# Refining a minibinder against a bacterial BFN domain

The binder covers a largely hydrophobic surface of a bacterial BFN domain-containing protein, running from the edge of a β-sheet across an extended loop to several helices.

Target sequence: MIEMKVAGIALDAATRSPIVLLRDASERRALPIFIGQDQARSIIGALENHKPPRPLTHDLFVNLMDSWEMTLERIVIHSLQDNTFYAVLIMRQGDIKKEIDARPSDAIALALRTDSPIWVMEEVVADASIPVDREADEAERRAFRDFVSNLSPQDLIKRSDFRKKDEAQ

Starting binder, 69 residues: QEELKEFLKEFGEKVYYRIKNGRPSSFILSKEDIYVYFRVPEGIRSEEAIKERLAKAFRVMLEEYEKRQ

Modelled complex:
Amino acid sequence: MIEMKVAGIALDAATRSPIVLLRDASERRALPIFIGQDQARSIIGALENHKPPRPLTHDLFVNLMDSWEMTLERIVIHSLQDNTFYAVLIMRQGDIKKEIDARPSDAIALALRTDSPIWVMEEVVADASIPVDREADEAERRAFRDFVSNLSPQDLIKRSDFRKKDEAQ
Amino acid sequence: QEELKEFLKEFGEKVYYRIKNGRPSSFILSKEDIYVYFRVPEGIRSEEAIKERLAKAFRVMLEEYEKRQ
């Protein structure tokens, strides 16, 4: 298993949908996980240490765990099947341990609030993570540079349909 | 145009990318704390289609960067 940290929330270029990015300690790779808007807001709130006036859903879960003296020891993102990531919460109450099935988005939101480690199985990282440029091998780096070298600023402007969508306020 | 050229010259130090069969399959573009992701489905082989997705990703990044200025 590889320990990862939340790097932030990315936007999908096509849909603007939120993606939580996990990054390993060496910053050599990033794991993108598509999430819902509510879960993205919850994760951003935790990253910014925002305290809302009333507890939101993930805050309520933490309060419940605290009330029953339950500890979130870690979360584990353990598999990827048909483009769906699967996670578990590793919970402890005294000497009792439980594994609870959870969406990665909810598991991450709880882990951030409880300062609990995020672990990812090595096969998930191998299948779904994206290496940073300086960690890419020479063949991959060359292929990327060759592909990008044919882009010009004018081509990027012409290929963008940004002006046709009046989405900005 | 000049602003876009300047932005591209200073484009983020960290580009995460995966290459499959000699072609880009996915990217994460990073500048400061702004991240944009895009994926190229395996069925898409056209260089033009891939360039168009990359261009859109750069445009989204520029929009988000301008919002923070």

All structures and outcomes here are computed, and none has been confirmed by experiment. Each round mutates the best design so far, and only improvements are carried forward.

## Ile28Leu

Ile28, in the binder's second strand, rests against target Leu21 and Ile130. Is the Ile28Leu variant a poorer binder than the starting design?

No, it is predicted to be better, and the mutation is kept. Leucine still touches Leu21 but leaves Ile130. Elsewhere, binder Val60 gains target Ala13 and binder Tyr16 loses contacts. Leucine's shape may fit better, though the contacts do not show why.

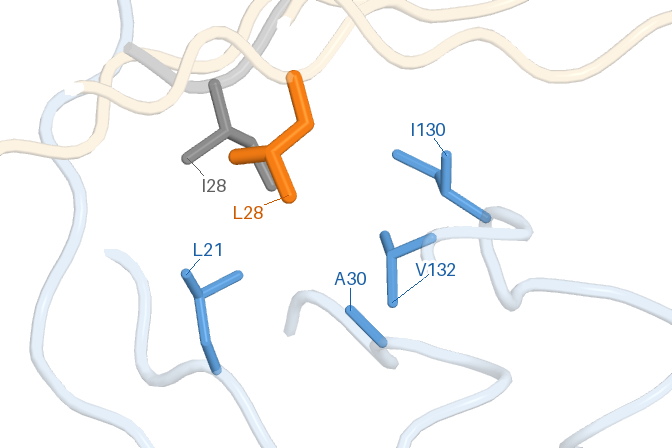
Ile28Leu, with the old side chain gray, the new one orange, and target Leu21, Ala30, Ile130 and Val132 blue. Each close-up shows one of several predicted models, with close polar atoms joined by dashes; the text goes by what most predictions agree on, which may be fewer bonds.

## Arg18Ala

Arg18, in the binder's first strand, hydrogen-bonds to the backbone of target Ala126, Asp127 and Ser129. Does Arg18Ala weaken binding?

Yes, predicted binding falls sharply. Alanine only grazes target Arg134, and the binder shifts. Arginine's long reach and ability to donate hydrogen bonds to backbone carbonyls probably anchor this strand.

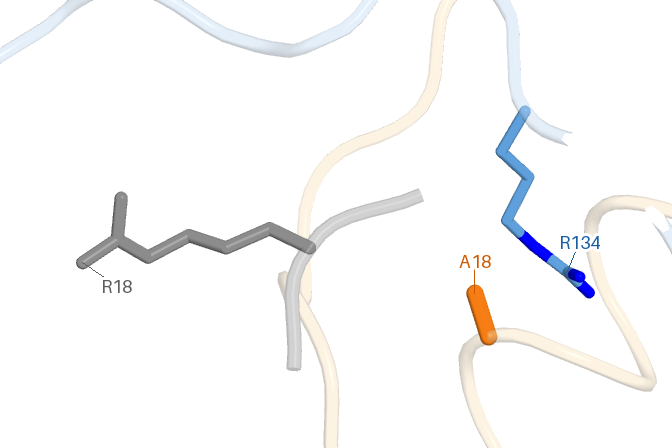
Arg18Ala near target Arg134, with the old binder laid onto the new pose.

## Phe11Val

Phe11, in the binder's first helix, has no lasting target contact. What would you anticipate from Phe11Val?

Essentially no predicted change. Valine also stays clear of the target, which likely explains the tolerance. Phe11 is retained.

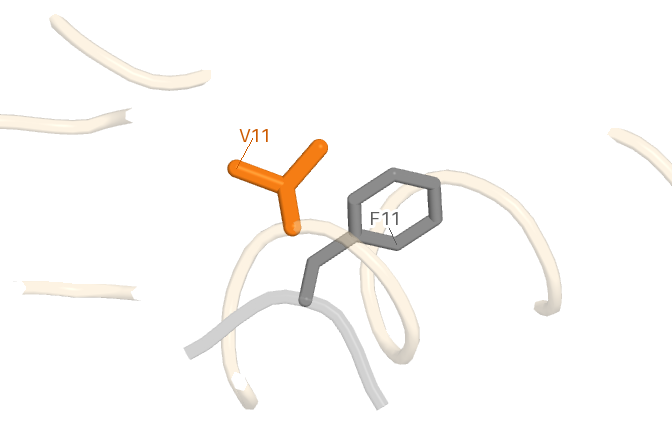
Phe11Val, with no target residue close enough to draw.

## Glu13Gln + Phe58Ile

Neither Glu13, in a binder loop, nor Phe58, in its second helix, consistently touches the target at this stage. Which binds more strongly, Glu13Gln + Phe58Ile or the best design so far?

The variant is predicted to be stronger, and both mutations are kept. Ile58 meets target Phe144, while Gln13 finds no steady partner. The new hydrophobic contact may help, but neither mutation is tested alone, so neither can take the credit.

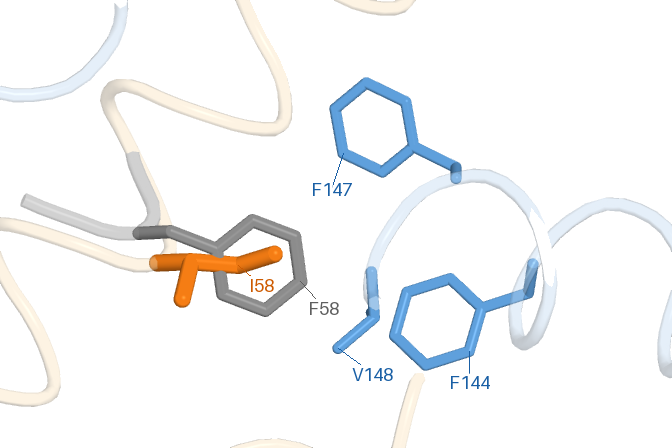
Phe58Ile beside target Phe144, Phe147 and Val148.

## Tyr37Phe

Tyr37, in the binder's third strand, forms backbone hydrogen bonds with target Leu11 and Ala13 and nestles among target Ile19, Pro32, Phe34 and Ile130. How does Tyr37Phe affect the thermodynamic favourability of binding?

It goes down in the prediction. Phenylalanine preserves all these contacts, so they do not explain the decline. The hydroxyl, the only group removed, apparently contributes.

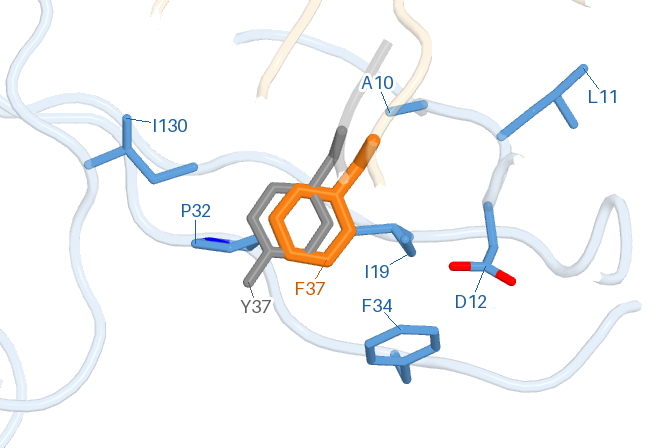
Tyr37Phe among target Ile19, Pro32, Phe34 and Ile130.

## Phe38Tyr

Next along that strand, binder Phe38 lies against target Ala13. How would Phe38Tyr change the interaction?

It is predicted to weaken it greatly. Tyrosine touches target Ala13 and Ala14, and new contacts appear elsewhere, so added contacts do not guarantee improvement. A polar hydroxyl may be poorly suited to these alanines.

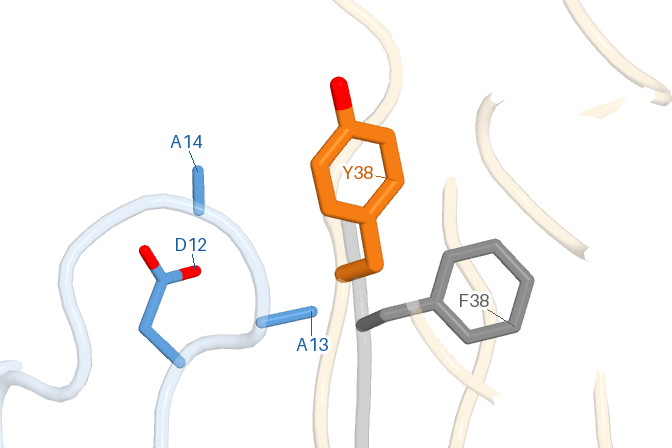
Phe38Tyr beside target Asp12, Ala13 and Ala14.

## Ser26Met

Ser26, in the binder's second strand, just brushes target Ile130. Is the Ser26Met variant a poorer binder than the best design so far?

No, it is modelled as equivalent, and serine stays. Methionine settles against Ile130, but this extra hydrophobic contact seems to bring no net benefit.

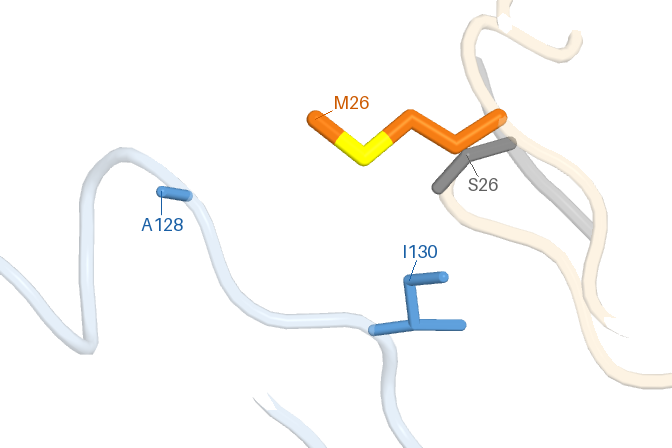
Ser26Met near target Ala128 and Ile130.

## Tyr37Val

Binder Tyr37 pairs with the target backbone and contacts target Ile19, Pro32, Phe34 and Ile130. Does Tyr37Val weaken binding?

Yes, by a large predicted margin. Valine keeps the backbone bonds, Ile19 and Pro32 but loses Phe34 and Ile130. It is probably too short to span this patch, and contacts gained elsewhere do not compensate.

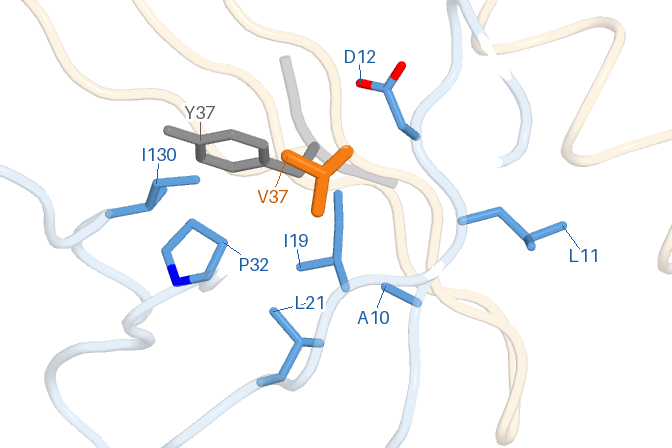
Tyr37Val with target Ile19, Leu21, Pro32 and Ile130.

## Val15Thr

Val15, in the binder's first strand, leans on target Phe144. What would you expect from Val15Thr?

A decline in predicted binding. Threonine holds no steady contact, the binder moves, and its Leu54 loses target Phe147. Threonine resembles valine in shape, so the likely cause is trading a methyl for a hydroxyl beside an aromatic ring.

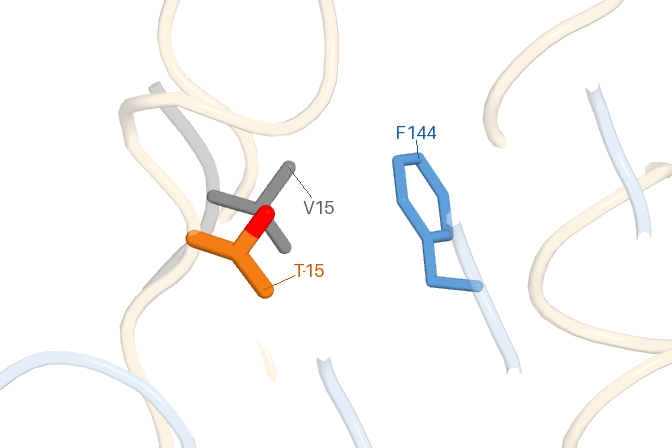
Val15Thr near target Phe144.

## Phe38Leu

Binder Phe38 touches target Ala13 from the third strand. Rank Phe38Leu against the best design so far: which binds more strongly?

The variant does in the prediction, and Leu38 is carried forward. It keeps the same partner, so the contacts offer no clear explanation. A smaller nonpolar side chain may sit more comfortably here than either aromatic ring.

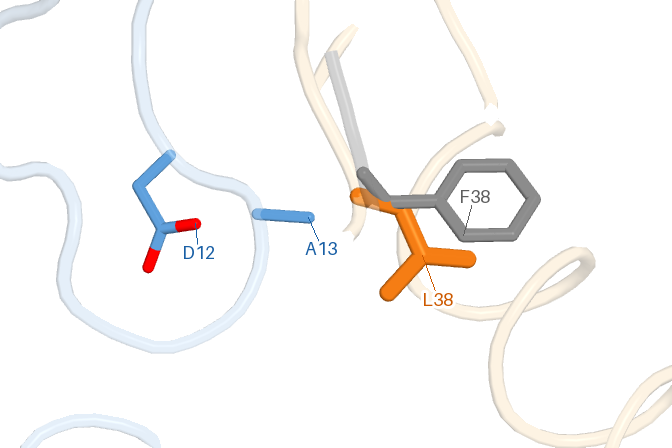
Phe38Leu beside target Asp12 and Ala13.

## Ser26Asn

Binder Ser26 makes only glancing contact with target Ile130. How does Ser26Asn affect the favourability of binding?

Computed favourability drops steeply. Asparagine also just skims Ile130, but the binder shifts, separating its Val15 from target Phe144 and its Tyr16 from target Val132. Since methionine is tolerated, the amide's polarity or shape is a likelier cause than size.

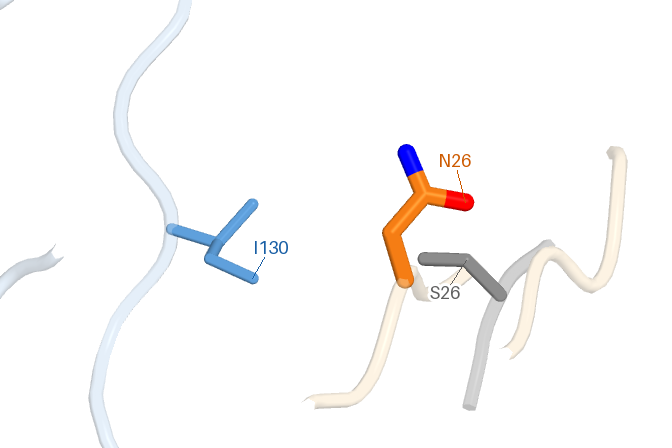
Ser26Asn next to target Ile130.

## Leu4Phe + Leu28Arg

Leu4, in the binder's first helix, contacts target Leu156, while binder Leu28 contacts target Leu21. How would Leu4Phe + Leu28Arg change the interaction?

It is expected to weaken it severely. The binder cannot be placed reliably, leaving its new contacts unknown. A charge beside hydrophobic Leu21 is a plausible cause, but the bulkier Phe4 could also contribute.

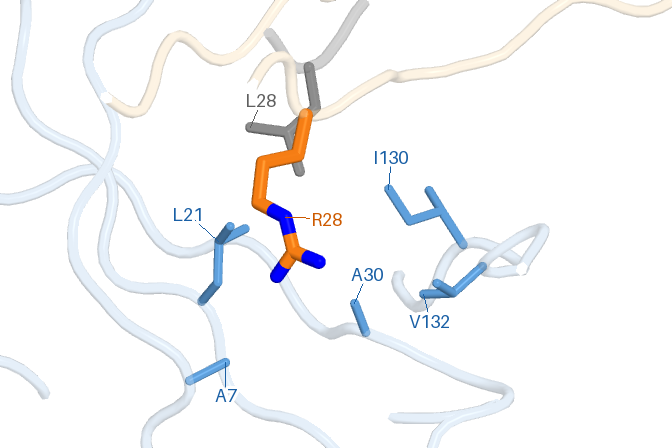
Leu28Arg with target Ala7, Leu21, Ala30, Ile130 and Val132.

## Val36Ser + Glu63Tyr

Val36, in the binder's third strand, touches target Ala13, and Glu63, in its second helix, forms a salt bridge with target Arg16. Is Val36Ser + Glu63Tyr a poorer binder than the best design so far?

Yes, it is predicted to be far poorer, with no trustworthy bound arrangement. Serine favours strands less than valine does, and tyrosine lacks glutamate's charge. Either or both could be responsible.

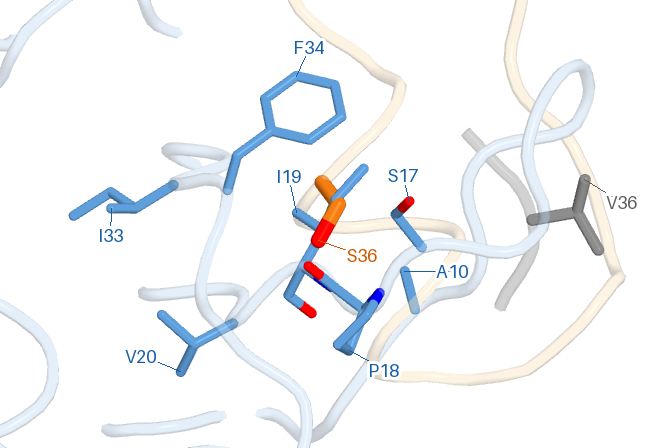
Val36Ser, laid onto the earlier design's pose, near target Ala10, Pro18, Ile19 and Phe34.

## Glu64Phe

Glu64, in the binder's second helix, touches target Leu11 and forms a salt bridge with target Arg16. Does Glu64Phe weaken binding?

Yes, the predicted loss is large, and the binder's position becomes uncertain. Phenylalanine cannot form the salt bridge, which suggests that charge pairing matters more here than extra hydrophobic surface.

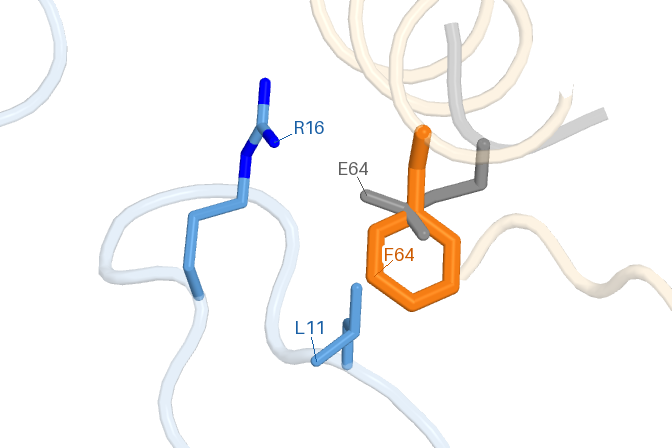
Glu64Phe, laid onto the earlier design's pose, beside target Leu11 and Arg16.

## Gln13Asp

In the best design so far, the binder's loop residue Gln13 now rests on target Phe144. What would you anticipate from Gln13Asp?

A predicted decline. Aspartate instead forms a salt bridge with target Arg145, which may not repay the lost packing and the cost of stripping water from charged groups.

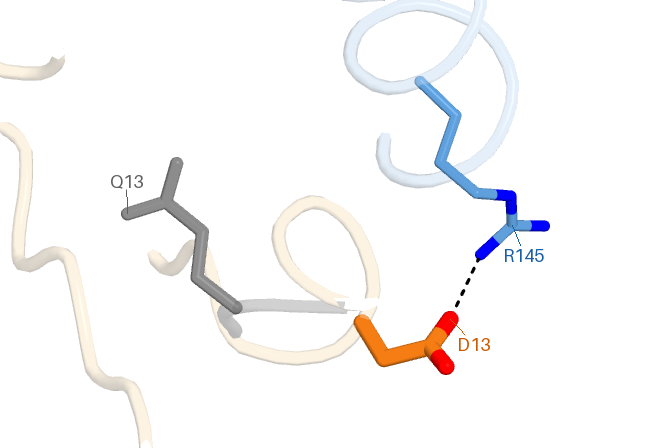
Gln13Asp near target Arg145, with the old binder laid onto the new pose.

## Leu28Lys

Binder Leu28 sits against target Leu21. Which binds more strongly, Leu28Lys or the best design so far?

The best design so far does, by a wide predicted margin. The variant has no dependable placement. With position 28 changed alone, this supports the inference that a positive charge does not suit this hydrophobic patch.

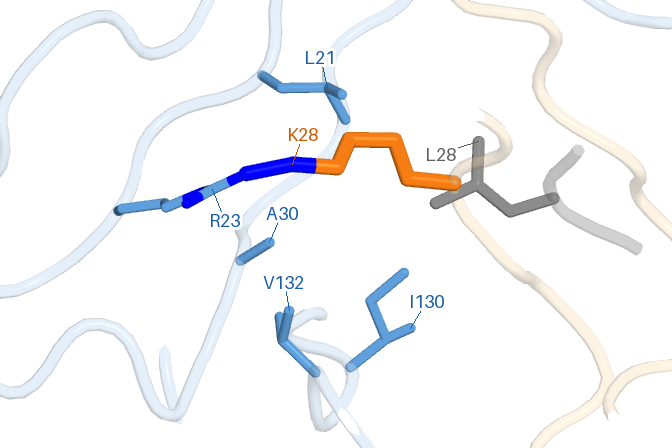
Leu28Lys with target Leu21, Arg23, Ala30, Ile130 and Val132.

## What this target wants from a binder

The best design overall carries Glu13Gln + Ile28Leu + Phe38Leu + Phe58Ile. It is predicted to bind far better than the start, with a confidently modelled interface.

Final sequence: QEELKEFLKEFGQKVYYRIKNGRPSSFLLSKEDIYVYLRVPEGIRSEEAIKERLAKAIRVMLEEYEKRQ

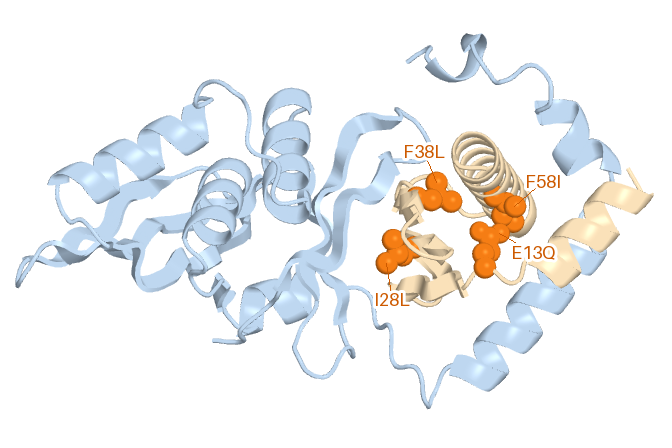
The final complex, with the target pale blue, the binder pale orange and side chains that differ from the start as orange spheres.

The predictions favour a binder strand paired with the backbone of target Leu11 and Ala13, carrying tyrosine at 37 and leucine at 38. Binder Leu28 covers target Leu21, while binder Val15 and Ile58 meet target Phe144, though Ile58 is tested only alongside Gln13. The favoured polar anchors are binder Arg18, bonded to the target backbone, and binder Glu64, perhaps with Glu63, facing target Arg16.

On the binder, the predictions argue against removing those anchors, trimming Tyr37, or introducing a positive charge at 28, a hydroxyl at 15 or 38, asparagine at 26 or aspartate at 13. Valine at 11 and methionine at 26 are tolerated but offer no predicted gain.